# A minibinder against a Lon N-terminal domain

A proline sits on a strand of the target, the Lon N-terminal domain-containing protein of Parvularcula marina, with its ring facing the starting binder's first helix. The structures and binding effects described here were all predicted, and none was measured.

Target sequence: MTDTGLVLPDEIALFPLRDAALFPRSHLPLNMFEPRYLAMTEYALGANRLIGMIRPRSENEDMNPPLYSIGCAGRVVSFSETDNGQFLVELLGVSRFRLISDHLTDGNFRMGEVDWSAFRSDPSSPQEDTDSLRPQLLSSLETYLKSTGLAADWETIDNAATETIVNSVAVSCPFDADEKQALLEAPSLTQRIRDLMTLMEIAAAEALDDMAPDTFSRIQ

Starting binder: LKEYVELYKKSKPILILPEDGSLEAHKEFLKKLGYEYIEKDEDGNYFFGNEDGNLFVISPENVV

In silico complex, binder last:
């Protein structure tokens, strides 16, 4: 569990991930098996228990690709070591950060100098009143899921906080890397809701277009 | 992998999957998210993995 009053350090270990994402207050389970990420996790556990999740800009197999400017720090809230030496870790998202610089450590993981100043409210639950947007969000989500052939458990959705819905959809749906990054970078929950509804509308429109004249070559 | 399933379930994401419910539909959908099918465990859970080494787990009740 992350404490909202914790002092955030100027430097954290970085975990570049291509296909996973972390938002504040979200959980991310990880299975660490590469020696550098074992070393990274050991470092974090002995220091500030924070790991900065951040998307690389390259899809190549580069060892140390360039990174996006905004990531999200997670606190290690669960850790175990398997019999074969892998680490099972659960991160709880604490705050987004801007990456200032990074360098490669002797353990072959990156450390990043980070700036938290744009995201001072992230460690605390949102204070924004999003109740007026929730009906529109849920309507847009229902339309998107139907248009793209997806389903979700609406009882769970109806009982979830609006932020949980937005961030879960951002992670779970196949938006492209730049789109997911834009959702992470949204300056407020209200703006993230609006951005997500726009992305869902675009994706729904593309699904209809894909069913029209071009689908015969992909569905034989 | 059993310990990962327990952590995965505790993360409690809102689950979004193809309405079709078939394993083949799930494979196609998860491939768009960067996941490739790996195996089914003895409890019937389907494991998918990505290039980062993360796993996505689909419980048997979510497959028709």
């Amino acid at each position: 569990m992350t404490d909202t009053g914790l002092v955030l350090p100027d430097e954290i270990a970085l975990f570049p991930l291509r296909d996973a994402a972390l938002f504040p207050r979200s959980h991310l389970p990880l299975n660490m098996f590469e020696p550098r990420y074992l070393a990274m996790t050991e470092y974090a556990l002995g220091a500030n228990r924070l790991i900065g999740m951040i998307r690389p800009r390259s899809e190549n197999e580069d060892m140390n690709p360039p990174l996006y400017s905004i990531g999200c720090a997670g606190r290690v809230v669960s850790f175990s070591e398997t019999d074969n030496g892998q680490f099972l870790v659960e991160l709880l998202g604490v705050s987004r950060f801007r990456l200032i610089s990074d360098h490669l450590t002797d353990g072959n993981f990156r450390m990043g100098e980070v700036d938290w100043s744009a995201f001072r409210s992230d460690p605390s639950s949102p204070q924004e009143d999003t109740d007026s947007l929730r009906p529109q969000l849920l309507s847009s989500l229902e339309t998107y899921l139907k248009s793209t052939g997806l389903a979700a458990d609406w009882e769970t959705i109806d009982n979830a906080a609006t932020e949980t819905i937005v961030n879960s959809v951002a992670v779970s749906c196949p938006f492209d890397a730049d789109e997911k990054q834009a959702l992470l970078e949204a300056p407020s929950l209200t703006q993230r809701i609006r951005d997500l509804m726009t992305l869902m509308e675009i994706a729904a429109a593309e699904a209809l277009d894909d069913m029209a004249p071009d689908t015969f070559s992909r569905i034989q | 992998l059993k310990e990962y399933v327990e952590l995965y379930k505790k993360s409690k994401p809102i689950l979004i999957l193809p309405e079709d419910g078939s394993l083949e539909a799930h494979k196609e959908f998860l491939k768009k998210l960067g996941y490739e099918y790996i195996e089914k465990d003895e409890d019937g859970n389907y494991f998918f993995g990505n290039e980062d080494g993360n796993l996505f787990v689909i419980s048997p009740e979510n497959v028709v």

That proline was target Pro29. Beyond it, a long binder loop and the second helix lay around target Leu150 and Pro174, while an acidic binder turn approached target Arg18. Each variant was built on the working design, the best so far, and compared with it.

## The acidic turn and the helices

The first variant combined S11L and D52L. Binder Ser11 had touched target His27 and Pro29, while binder Asp52 lay against target Leu17 and Arg18, hydrogen-bonding to the Arg18 and Asp19 backbone. The modelled interface held level. Leu11 kept the serine's partners, but Leu52 retained only Leu17. Removing a negative charge near Asp19 may have offset the lost bonds.

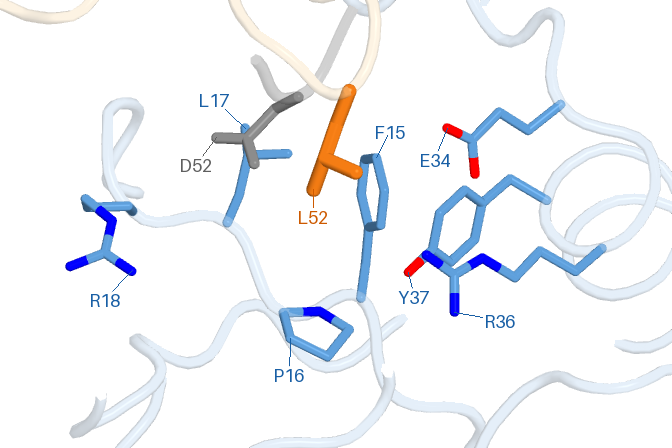
D52L near target Leu17 and Arg18, with the old side chain gray, the new one orange and target residues blue. Here and below, any dashes link polar atoms that lie close in one sampled model; the description keeps to bonds found in a majority of the models.

L7I and F29L changed a leucine touching target Pro29 and Glu90 and a phenylalanine touching target Leu150 and Pro174. Neither gain nor loss was predicted. Ile7 gave up Pro29, while Leu29 reached both former partners, suggesting that an aromatic ring was dispensable there.

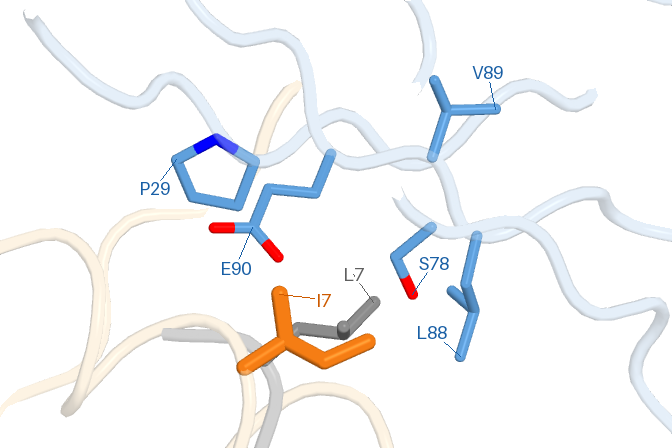
L7I beside target Pro29, Leu88 and Glu90.

F29L was then paired with E51D, at a glutamate that only grazed target Arg18 and Asp19. Again the prediction hardly moved. Leu29 kept its contacts, and binder Asp51 and Asp52 both formed salt bridges with Arg18, perhaps repaying little more than the cost of shedding water.

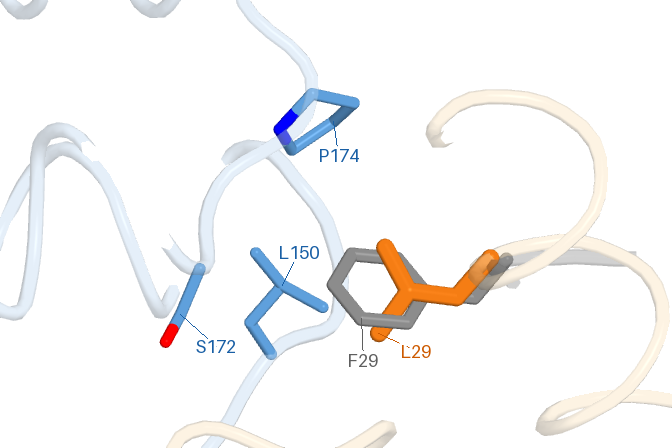
F29L beside target Leu150, Ser172 and Pro174.

## The long loop and the Pro29 surface

Y4H and I16E came together. Binder Tyr4 had contacted target Pro29, Leu30, Asn31 and Leu88, with a hydrogen bond to the proline's backbone. Binder Ile16 had nestled among target Leu150, Val169, Ser172 and Cys173. The predicted loss was large, and the binder could no longer be placed reliably. Burying a carboxylate in that mostly nonpolar patch was a plausible cause, though losing the tyrosine could also have mattered.

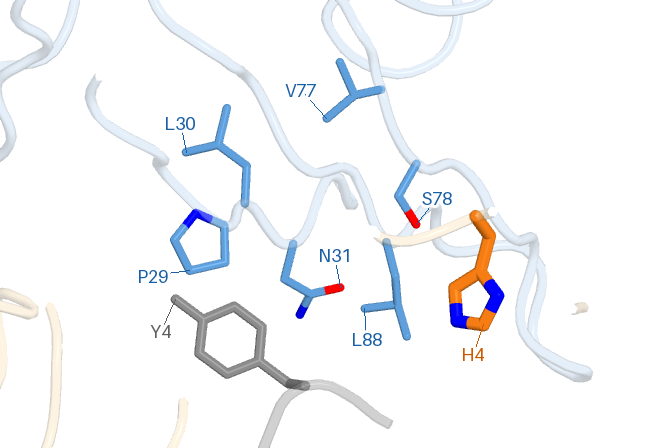
Y4H, overlaid on the earlier design's pose, near target Pro29, Leu30, Asn31 and Leu88.

L15R accompanied E51D, replacing a leucine that merely brushed target Ala151, Ala152 and Asp153. The modelled interface was essentially unchanged, so the starting sequence remained the working design. Arg15 stayed just as peripheral, which probably explained its tolerance. Binder Asp52 gained a salt bridge to target Arg18, while Asp51 approached the like charge of target Glu61.

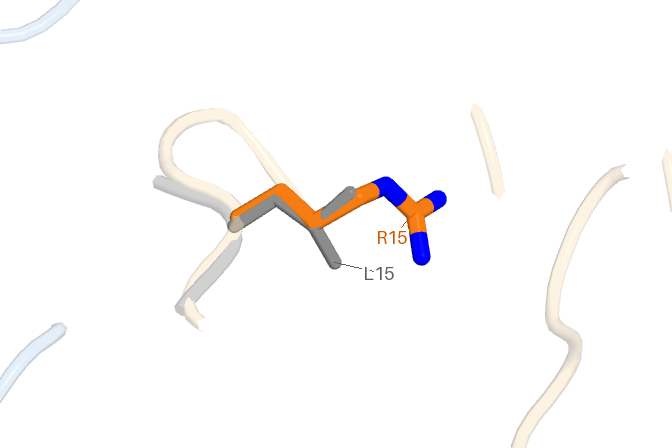
L15R, with no target residue near enough to draw.

Next came S11L, at the serine beside target His27 and Pro29, with L55F, at a third-strand leucine lacking any stable target contact. The modelled interface improved, and both changes entered the working design. Leu11 added target Glu90, Phe55 covered target Pro29, Leu30 and Leu88, and binder Tyr4 and Gly53 hydrogen-bonded to target Asn31. The larger ring probably reached nonpolar surface that leucine had missed, although neither change was tested alone.

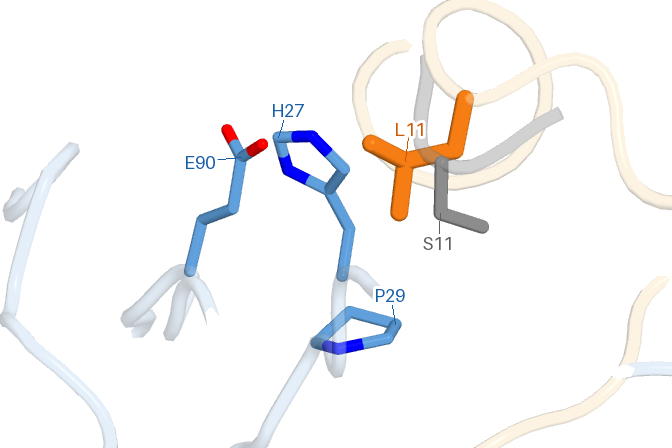
S11L beside target His27, Pro29 and Glu90.

## The long loop and the acidic turn

P13Y changed a loop proline that skimmed target Thr156, and D52V removed the aspartate bonded to the target backbone at Arg18 and Asp19. The predicted result was a draw. Tyr13 touched target Pro29 and bonded to the His27 backbone, while Val52 met target Phe15 and Leu17. New contacts may simply have balanced those surrendered.

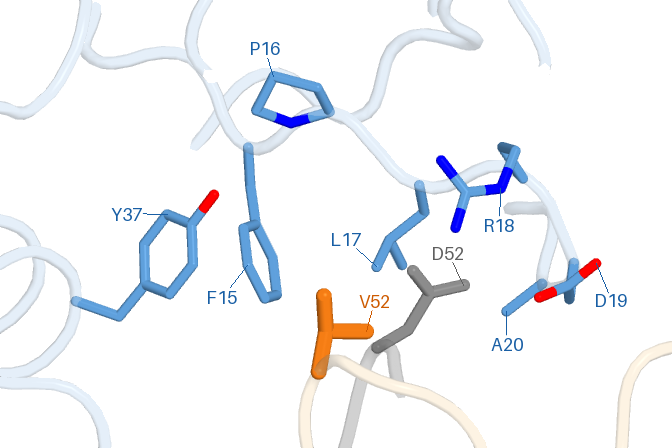
D52V among target Phe15, Leu17, Arg18 and Asp19.

D52R changed the same aspartate, alongside I14N, at an isoleucine resting against target Ile157, Ile165 and Ser168. The modelled interface deteriorated. Asn14 held no lasting contact, as might be expected of a polar amide facing isoleucines. Arg52 touched target Phe15 and Leu17 and bonded to Tyr37 and the Pro16 backbone, but repulsion from target Arg36 may have added to the cost.

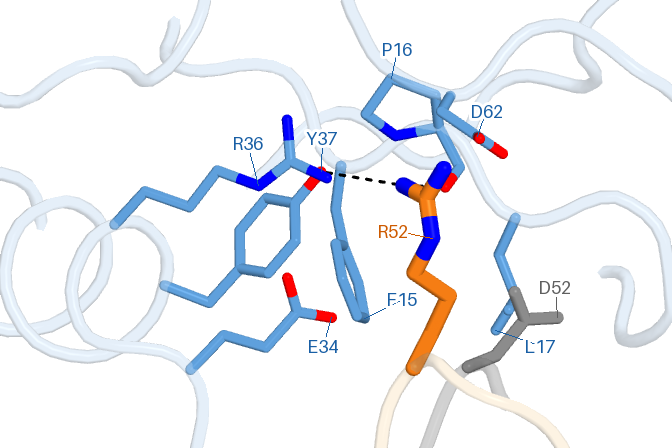
D52R near target Phe15, Pro16, Leu17, Arg36 and Tyr37.

L15I and F29I followed. Binder Leu15 now shared a backbone hydrogen bond with target Asp153, and binder Phe29 still spanned target Leu150 and Pro174. A large predicted loss resulted. Ile15 lacked that bond, and Ile29 reached only Leu150. Since leucine at position 29 had kept Pro174, branching close to the backbone may have fitted poorly, but these modest contact differences did not fully explain the size of the loss.

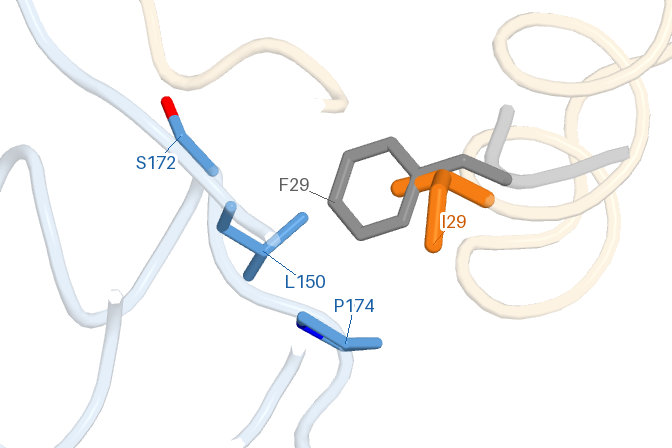
F29I beside target Leu150, Ser172 and Pro174.

L11K replaced the leucine against target His27, Pro29 and Glu90, while E51D shortened a glutamate loosely adjoining target Asp19 and Phe33. This brought a predicted loss. Lys11 made a salt bridge with Glu90 but left Pro29, and Asp51 remained marginal. E51D had appeared in neutral variants before, so lost nonpolar packing at position 11 seemed the likelier cause.

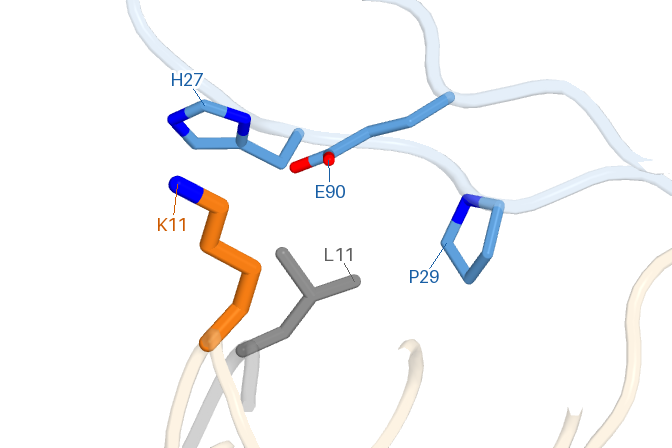
L11K beside target His27, Pro29 and Glu90.

L15Q altered the leucine whose backbone bonded to target Asp153, and N50S altered a strand asparagine at the fringe of target Asp19. The pair gave a predicted gain and was carried forward. Gln15 lost the backbone bond, and neither new residue made much contact. Binder Ile16, however, now reached target Leu145. The loop may have settled better, but the contacts offered no firm explanation.

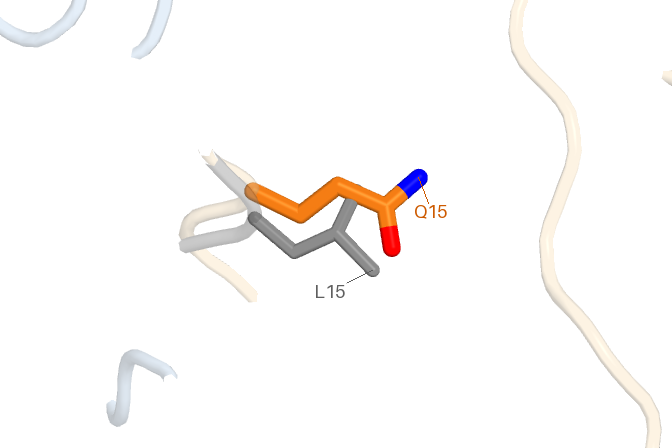
L15Q, with no target residue within drawing distance.

## The third strand and its neighbours

In the variant with L7Q and N54W, the old leucine had contacted target Pro29, Leu88 and Glu90, whereas the asparagine only skirted the surface around target Ala20 and Leu30. The modelled interface deteriorated. Trp54 lay against target Ala20, Leu28 and Leu30, but Gln7 made only a hydrogen bond to Glu90. Lost helix packing or strain from the bulky indole could have been responsible.

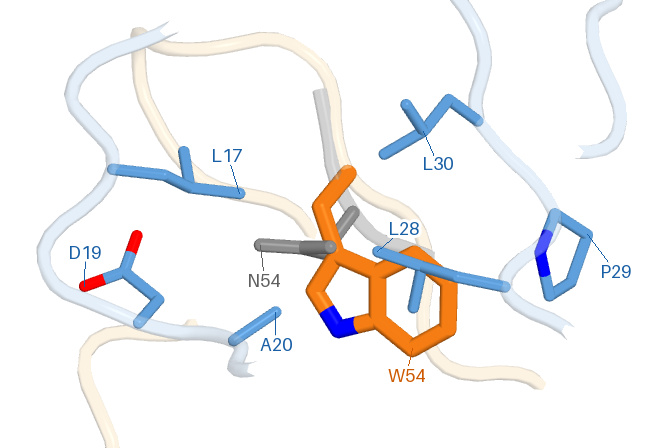
N54W near target Ala20, Leu28 and Leu30.

N54A trimmed that lightly engaged asparagine, while E51K reversed a charge that by now formed a salt bridge with target Arg18. No appreciable gain or loss was predicted. Both new residues made only glancing contact, suggesting that the bridge contributed little.

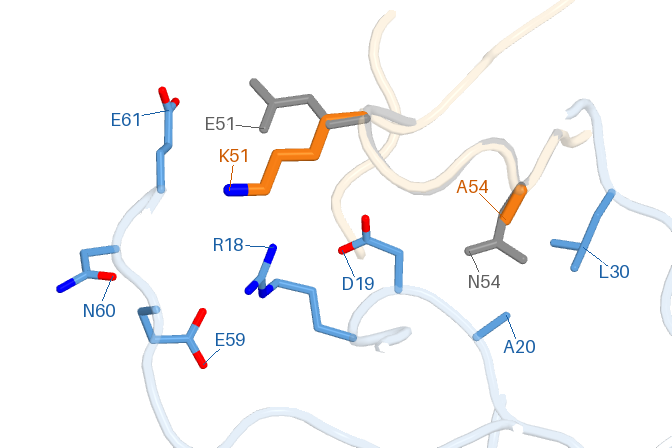
E51K and N54A near target Arg18, Asp19, Ala20, Leu30 and Glu61.

E51F replaced the same glutamate, together with Y4L, at a tyrosine now hydrogen-bonded to target Asn31 and touching Thr82 and Leu88. The modelled interface stayed about level. Leu4 still contacted Asn31 and Leu88, while Phe51 scarcely engaged the target. Nonpolar bulk at position 4 apparently sufficed in this setting.

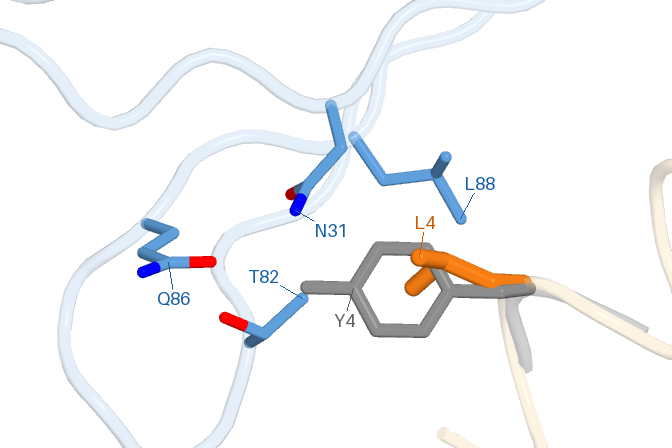
Y4L beside target Asn31, Thr82 and Leu88.

E51I and F55E changed the partner of target Arg18 and the ring covering target Pro29, Leu30, Asn31 and Leu88. The outcome was a predicted loss. Ile51 touched target Glu61, and Glu55 offered only a hydrogen bond to Asn31. Because other variants had tolerated losing the Glu51 bridge, exchanging the ring for a charge was the more probable cause.

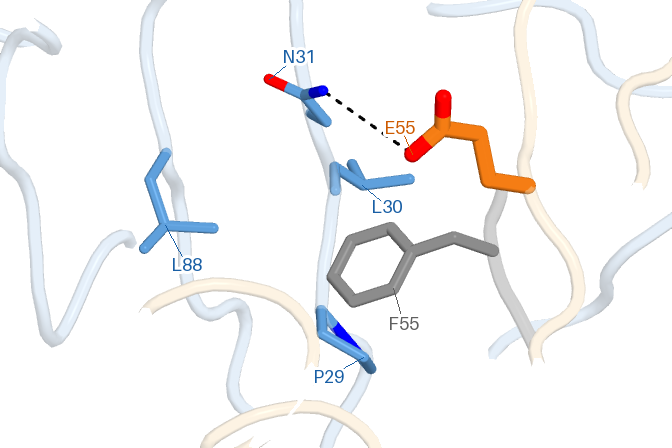
F55E beside target Pro29, Leu30, Asn31 and Leu88.

## The whole interface

The best design carried S11L, L15Q, N50S and L55F, which together gave a large predicted gain over the start and a confidently modelled interface.

Final binder: LKEYVELYKKLKPIQILPEDGSLEAHKEFLKKLGYEYIEKDEDGNYFFGSEDGNFFVISPENVV

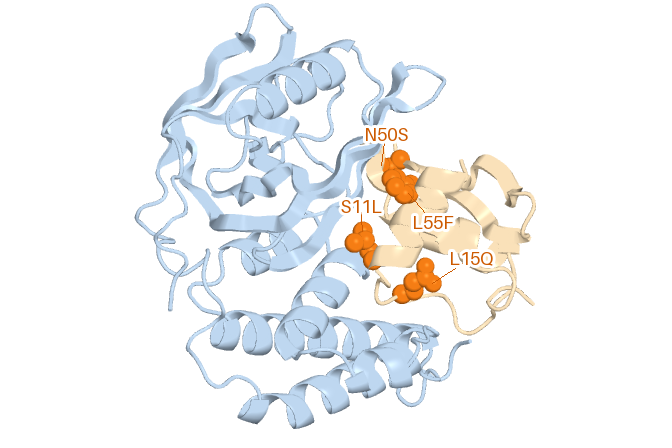
The final complex, with the target pale blue, the binder pale orange and side chains that differ from the start as orange spheres.

The predictions favored nonpolar coverage of two target patches. Around target Pro29 and Leu88, that meant binder Phe55, leucines at 7 and 11, and tyrosine or leucine at 4. Around target Leu150, Ile165 and Pro174, it meant binder Ile14 and Ile16, with phenylalanine or leucine at 29, supported by the unvaried Leu33 and the loop's backbone hydrogen bonds. At the margins, the polar pair of binder Gln15 and Ser50 was favored, position 51 accepted varied chemistry, and extra salt bridges brought no evident benefit.

Although paired changes left individual effects uncertain, the predictions argued against polar or charged replacements at binder positions 7, 14, 16 and 55, lysine at 11, and isoleucines at 15 and 29 together.